# Designing a nanobody against an unannotated freshwater protein

The target is an unannotated protein from a freshwater metagenome, possibly a single domain of it.

Target sequence: MLRKGEVVFSGPIEELLFAQKPTIIVKTEVLADLEKIVAIAQAAGHPAVIRHEEAHIEGPHEWASTLNRSAFEAGIVLSQLNPTMPNLEETFFEMTGAR

Starting nanobody, numbered sequentially along the chain: QVQLQESGGGLVQPGGSLRLSCAASGLISSDSVMSWYRQAPGKERELVATTGSDGSRTQYADSVKGRFTISRDNAKNTVSLQMNSLKPEDTAVYYCNLFQIEYDEVHDYWGQGTQVTVSS

Modelled complex:
Amino acid sequence: MLRKGEVVFSGPIEELLFAQKPTIIVKTEVLADLEKIVAIAQAAGHPAVIRHEEAHIEGPHEWASTLNRSAFEAGIVLSQLNPTMPNLEETFFEMTGAR
Amino acid sequence: QVQLQESGGGLVQPGGSLRLSCAASGLISSDSVMSWYRQAPGKERELVATTGSDGSRTQYADSVKGRFTISRDNAKNTVSLQMNSLKPEDTAVYYCNLFQIEYDEVHDYWGQGTQVTVSS
């Protein structure tokens, strides 16, 4: 009897799990400094966007210490620096543009 | 290596308008951030408005929201500040700022400032 191939792991859910990317969430004491955080990240080759008064940076979690040092050298006070993995639902919406 | 020159300051009555302009010359990064700051006598320099590299994201100090508009023209490497409904409290020297990363180092560039005086 043939086992059904990837029925459990076929389809969008498995691809979403493999497409998850380490993220660093940043808040700054001065809201306008988020633009500078995005500039720092993008200059280092890390895609970044601002959502809900947070910078969402795609990069390895180890880069958080480098970001923290760069922010300090730029005179930027961080109020939050949070390495995270987006949950499955959030990853799906970002990949597809769906809400 | 980047030079900033502000213009458009002057004396204006309360309720009036001014438009400040800042021309940047030199090598401008595609990720640069441009801002306007101001400093009144005896006070610390404060952020007025900032815009990201493509001009679509903007942030304003609460004291100027709804009255001031920052805009950026990347073809001319200029940033402008439209100031409407001016108040005596807006009297200050206004400075253009450009922030960018060059060879993995942070660089802040400042203009020499332009005076805005709001007085009856």

All structures and binding outcomes here are predictions from modeling, not measurements.

## CDR2 and the flanks of CDR3

What happens when the nanobody takes Q59Y in CDR2 and V106R in CDR3 together? Predicted binding is reduced. In the starting design, Q59 rests against target L31 and A32, and V106 against target A74. The variant cannot be placed on the target with confidence, so its contacts are unknown and neither replacement can be singled out. The starting design remains the parent, the best so far, on which the next round builds.

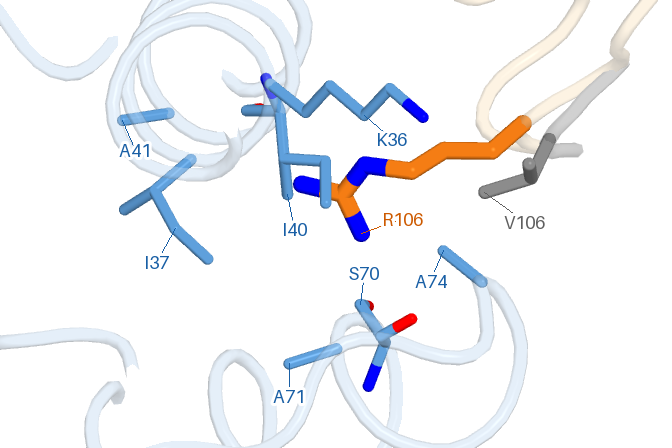
V106R overlaid on the parent's pose near target I40, S70 and A74, with the old side chain gray, the new one orange and target residues blue. In every panel, a dashed line is a polar contact in that particular model; the discussion ignores those that don't recur across predictions.

How does N97D, at the base of CDR3, fare? It is predicted to be harmful. The parent's N97 only grazes target K36. An acid might seem a natural partner for that lysine, but the variant has no reliable pose in which to look for a salt bridge.

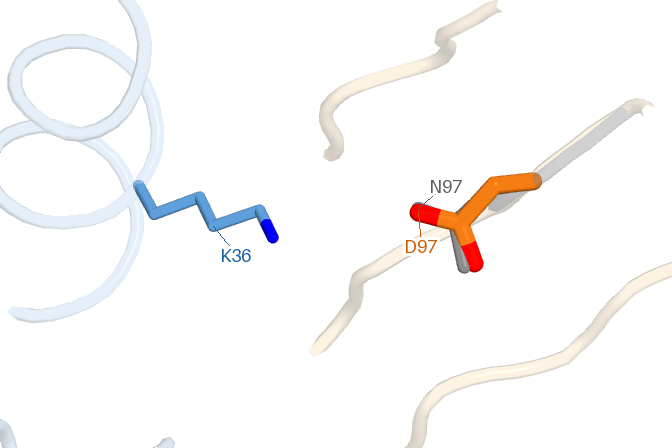
N97D overlaid on the parent's pose beside target K36.

And the opposite charge, N97R? Predicted binding is again reduced, and the pose is again uncertain. Repulsion from target K36 could account for arginine but not for aspartate. An inference that fits both is that this position tolerates charge poorly, so N97 stays.

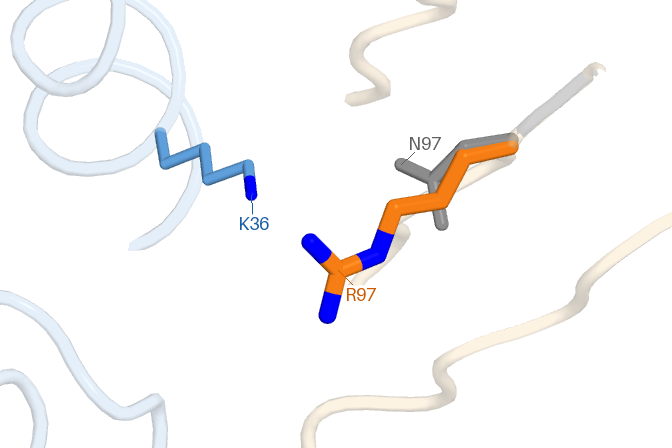
N97R overlaid on the parent's pose beside target K36.

## CDR1 and CDR3 along the target's helices

What does D31L do in CDR1? This replacement is predicted to be harmful. The nanobody's D31 lies against target A39 and Q42, on a helix. Leucine removes the charge and adds a branched, nonpolar group, but no dependable pose emerges to show why that fails. The parent is unchanged.

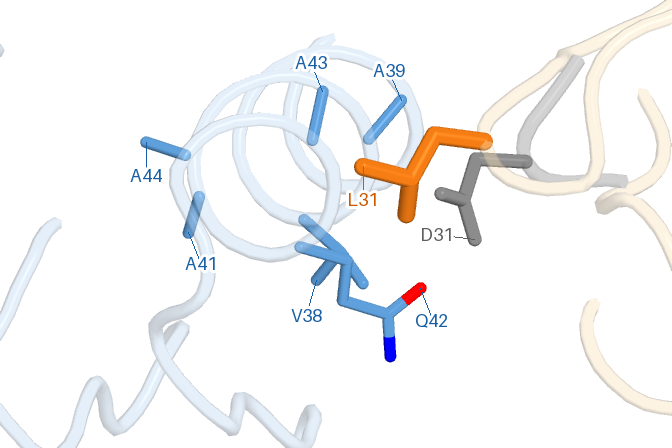
D31L overlaid on the parent's pose near target A39, Q42 and A43.

What about V106P in CDR3? Predicted binding is greatly improved, and this variant becomes the parent. Where valine touches target A74, proline touches both A74 and E73. Its compact ring plausibly suits the shallow surface around an alanine, and its restricted backbone may hold the loop in a useful shape. The gain comes even though the nanobody's E105 now sits near target E73, bringing two negative charges together.

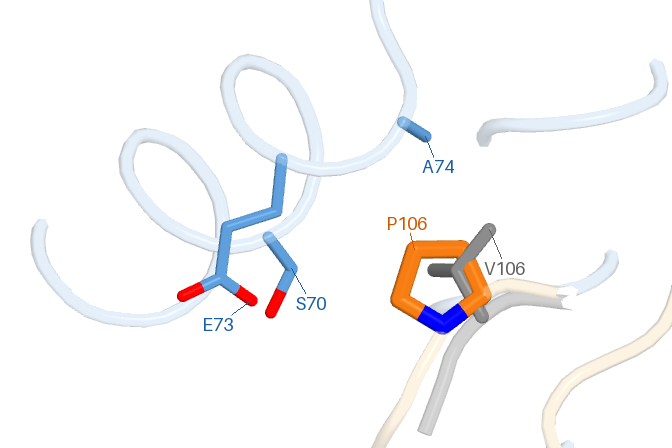
V106P with target S70, E73 and A74.

How does the new parent respond to D31Y? Predicted binding is improved, so Y31 is carried forward. The contact shifts along the target helix, from A39 and Q42 with aspartate to Q42 and A43 with tyrosine. A broad, flat ring may suit this partly polar patch, since it can lie against a glutamine side chain while covering an alanine's methyl group.

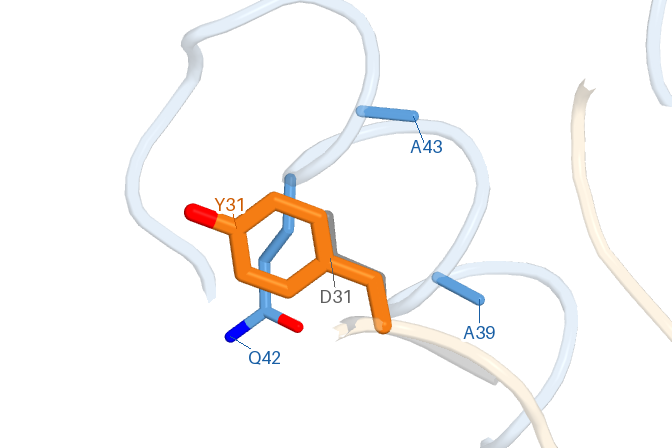
D31Y with target A39, Q42 and A43.

Does S30R, next door in CDR1, make a difference? Predicted binding is essentially unchanged. Neither serine nor arginine makes lasting contact with the target, so the added charge apparently has no partner. The parent keeps S30.

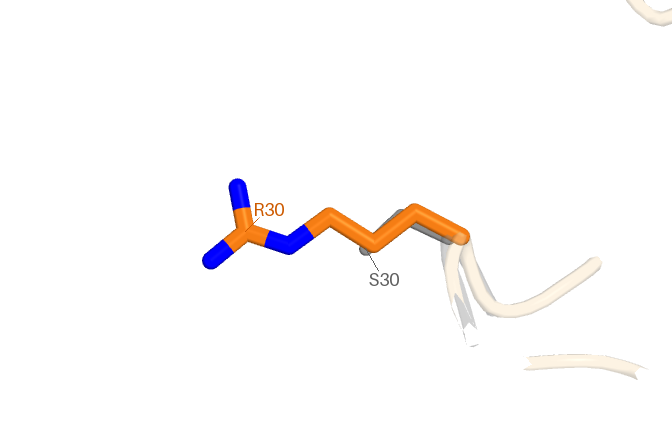
S30R, with no target residue close enough to be drawn.

## CDR2 and the middle of CDR3

What is the effect of S53V in CDR2? It is predicted to be harmful and is dropped. Serine brushes target Q42, whereas valine has no consistent contact. So faint a touch explains little, though a small polar residue may suit this part of the loop better than a bulkier one.

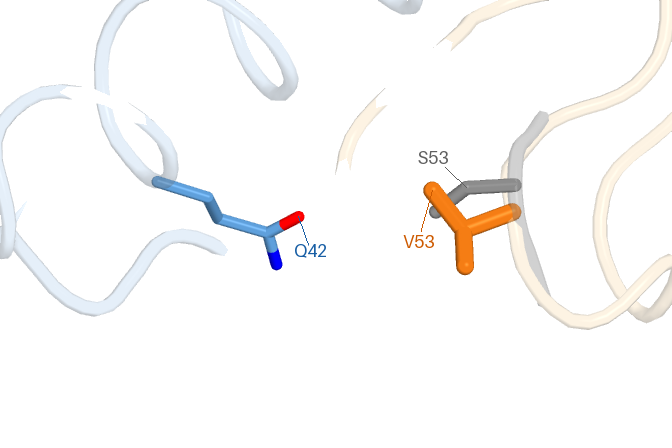
S53V with target Q42.

How do F99W and I101V fare together in CDR3? Predicted binding is reduced, and the pair is set aside. The parent's F99 spans target K36, A39 and I40 on one helix and A74 on another, while tryptophan keeps only K36 and I40. V101 meets target I40 and A43, just as isoleucine does.

Elsewhere, the nanobody's Y31 gains target A39 and its V33 gains K36, but P106 loses target E73 and D108 loses its salt bridge to target K36. The larger ring may be shifting the loop, although this round cannot separate the two replacements.

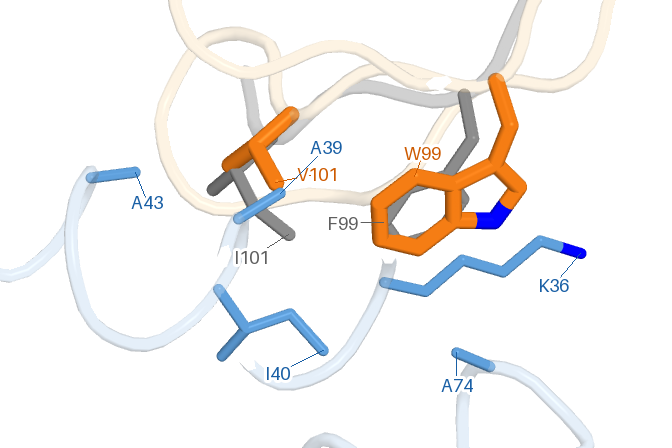
F99W and I101V with target K36, A39, I40, A43 and A74.

What follows from D104G in CDR3? It is predicted to be harmless, but brings no clear gain, and D104 is retained. Neither residue engages the target steadily, which suggests that the interface does not depend on this side chain.

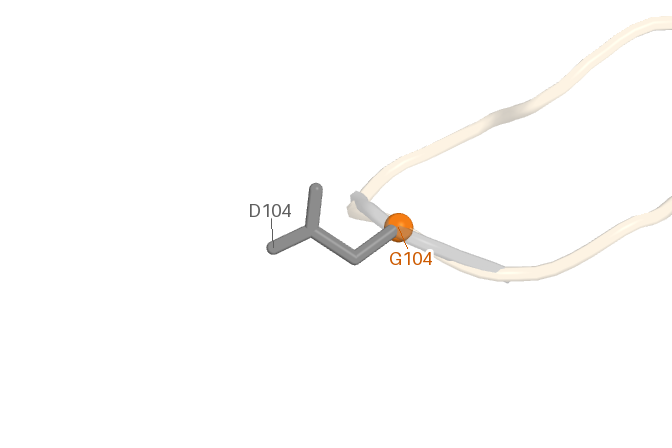
D104G, with no target residue close enough to be drawn.

What if CDR2 takes S53R and R57L at once? Predicted binding is sharply reduced. The parent's R57 lies against target E35 and against I50 on a strand, forming a salt bridge with E35. Leucine touches both and adds target V38, but cannot pair with a charge. R53, meanwhile, loses serine's light touch on target Q42. The missing salt bridge is a plausible cause, but either replacement may contribute, and neither is kept.

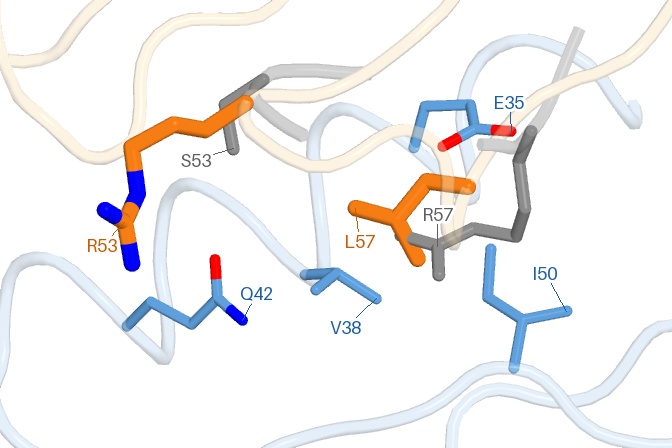
S53R and R57L with target E35, V38, Q42 and I50.

How does CDR3 take F99E with I101L? The pair is predicted to be very harmful, and the variant has no trustworthy pose. In the parent, F99 and I101 together cover a largely nonpolar patch made of target A39, I40, A43 and A74. Glutamate would put a charge there, which is probably costly even with target K36 nearby. The part played by leucine's different branching is unknown.

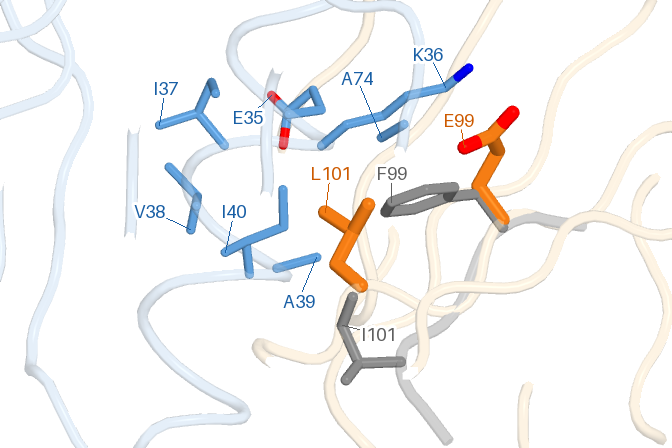
F99E and I101L overlaid on the parent's pose near target K36, A39, I40 and A74.

What does T50H do in CDR2? Predicted binding is greatly reduced, so threonine stays. The nanobody's T50 sits against target A32. Histidine keeps that contact and reaches target E35, but the nanobody's Q59 loses A32. The ring may be too large for the space, gaining its contact at a neighbor's expense.

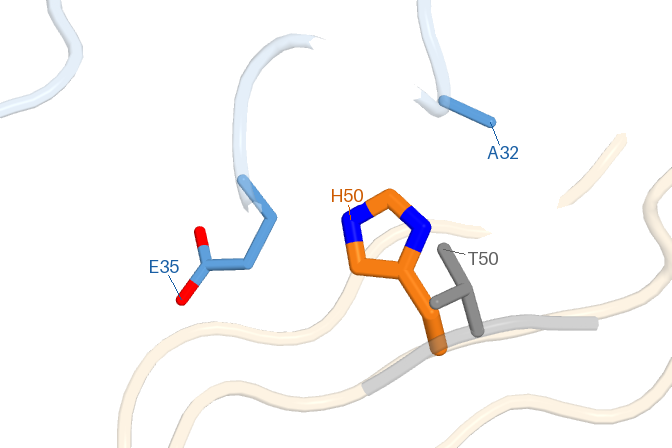
T50H with target A32 and E35.

## Contact points across the three loops

How does P106F compare with the parent? Predicted binding is reduced. Phenylalanine keeps proline's contacts with target E73 and A74 and extends to I40 and S70. The nanobody's V33 gains target K36, and target A39 passes from F99 to I101. Touching more of the target evidently need not help: the large ring may nudge F99 aside, and proline's backbone restraint is gone.

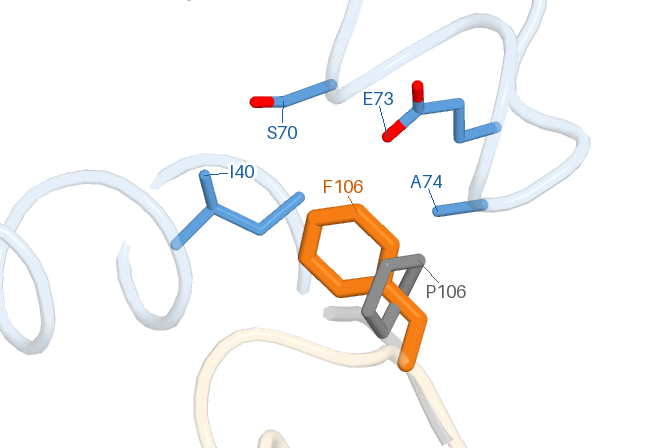
P106F with target I40, S70, E73 and A74.

What happens with Y31L in CDR1? It is predicted to be harmful. Leucine meets the same target residues as tyrosine, Q42 and A43, and the framework's L47 gains target A32, so the contacts alone do not explain the loss. Leucine has now fallen short of both aspartate and tyrosine, in different parents. This hints that the site prefers a side chain with some polarity.

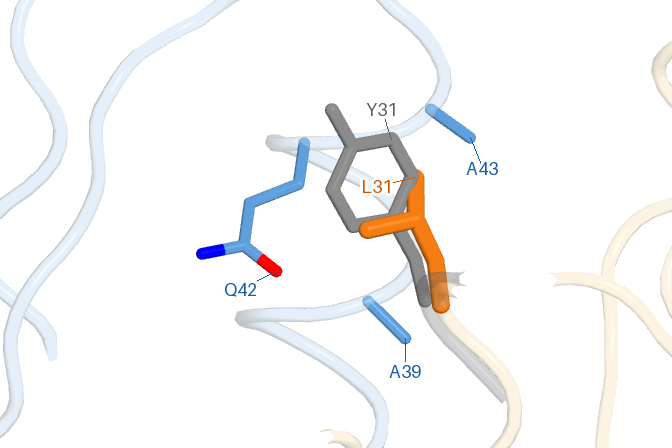
Y31L with target A39, Q42 and A43.

What about R57K, which keeps the positive charge in CDR2? Predicted binding is greatly reduced. Lysine only skims target E35 and I50, and the salt bridge disappears. With this position changed alone, it is clear that charge is not enough. Arginine's longer reach and flat guanidinium group probably let it pair with E35 while lying against I50, which neither lysine nor the earlier leucine manages.

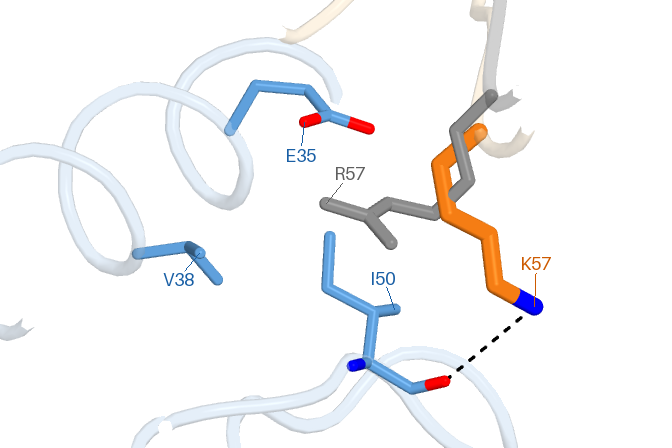
R57K with target E35, V38 and I50.

How does P106K fare in CDR3? This replacement is predicted to be harmful, and proline stays. Lysine forms a salt bridge with target E73, keeps A74 and reaches I40 and S70. As with phenylalanine, though, the nanobody's V33 gains target K36 while F99 loses A39. Two very different side chains cause a similar rearrangement, suggesting that proline's compactness or rigidity is worth more here than an added charge pair.

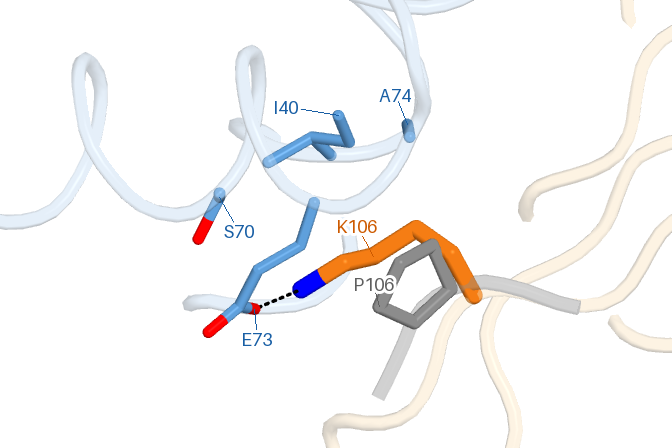
P106K with target I40, S70, E73 and A74.

What does T50F bring to CDR2? Predicted binding is strongly reduced, and the parent stands. Like histidine, phenylalanine touches target A32 and E35, and this time the nanobody's Q59 loses both target L31 and A32. Since a polar ring and a nonpolar one each disturb Q59, bulk is the likelier problem.

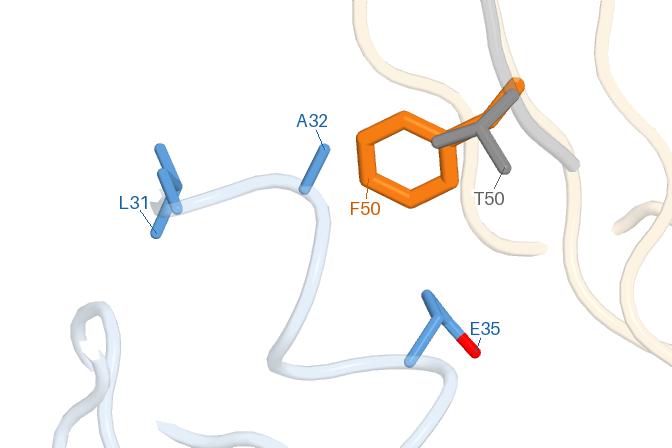
T50F with target L31, A32 and E35.

What comes of pairing I101V with E105R in CDR3? The combination is predicted to be helpful, and both replacements are kept. V101 preserves isoleucine's contacts with target I40 and A43. At position 105, a glutamate close to the like charge of target E73 gives way to an arginine that lies against E73 and forms a salt bridge, with P106 still in place. Turning repulsion into attraction is a likely explanation, but neither replacement is tested alone, so the gain belongs to the pair.

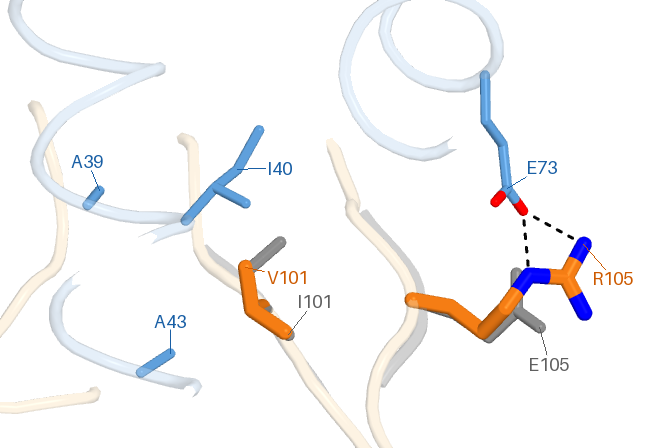
I101V and E105R with target A39, I40, A43 and E73.

## The whole interface

The best design overall carries D31Y, I101V, E105R and V106P. Its predicted binding is greatly improved over the start, and its interface is modeled with confidence.

Final sequence: QVQLQESGGGLVQPGGSLRLSCAASGLISSYSVMSWYRQAPGKERELVATTGSDGSRTQYADSVKGRFTISRDNAKNTVSLQMNSLKPEDTAVYYCNLFQVEYDRPHDYWGQGTQVTVSS

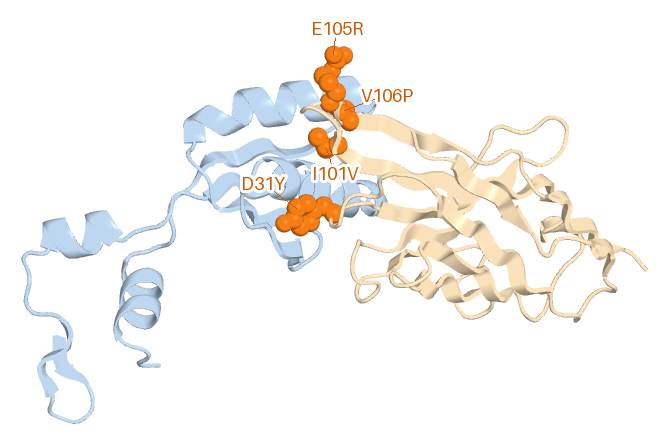
The final complex, with the target pale blue, the nanobody pale orange and the side chains that differ from the start as orange spheres.

The predictions favor a binder that covers the nonpolar patch around target A39, I40, A43 and A74 and meets the surrounding charges with opposite ones. On the nanobody, that means phenylalanine at 99 spanning the two helices, a branched nonpolar residue such as valine at 101, and compact, rigid proline at 106 against target E73 and A74. Tyrosine is the preferred residue tried at 31, over target Q42 and A43, while V33 rests against target E35.

Among the charges, the models favor arginine specifically at 57, pairing with target E35 and lying against I50. The best design also pairs R105 with target E73 and D108 with target K36. A small threonine at 50 appears to leave Q59 room to meet target L31 and A32.

The predictions argue against rings at nanobody position 50, charges at 97, leucine at 31, valine at 53, lysine at 57 and large side chains at 106. Replacing F99 also looks risky, though it is only tried in pairs, and the replacements at 30 and 104 make little difference. A new contact, even a salt bridge, can be a poor trade when it disturbs a neighbor that already fits.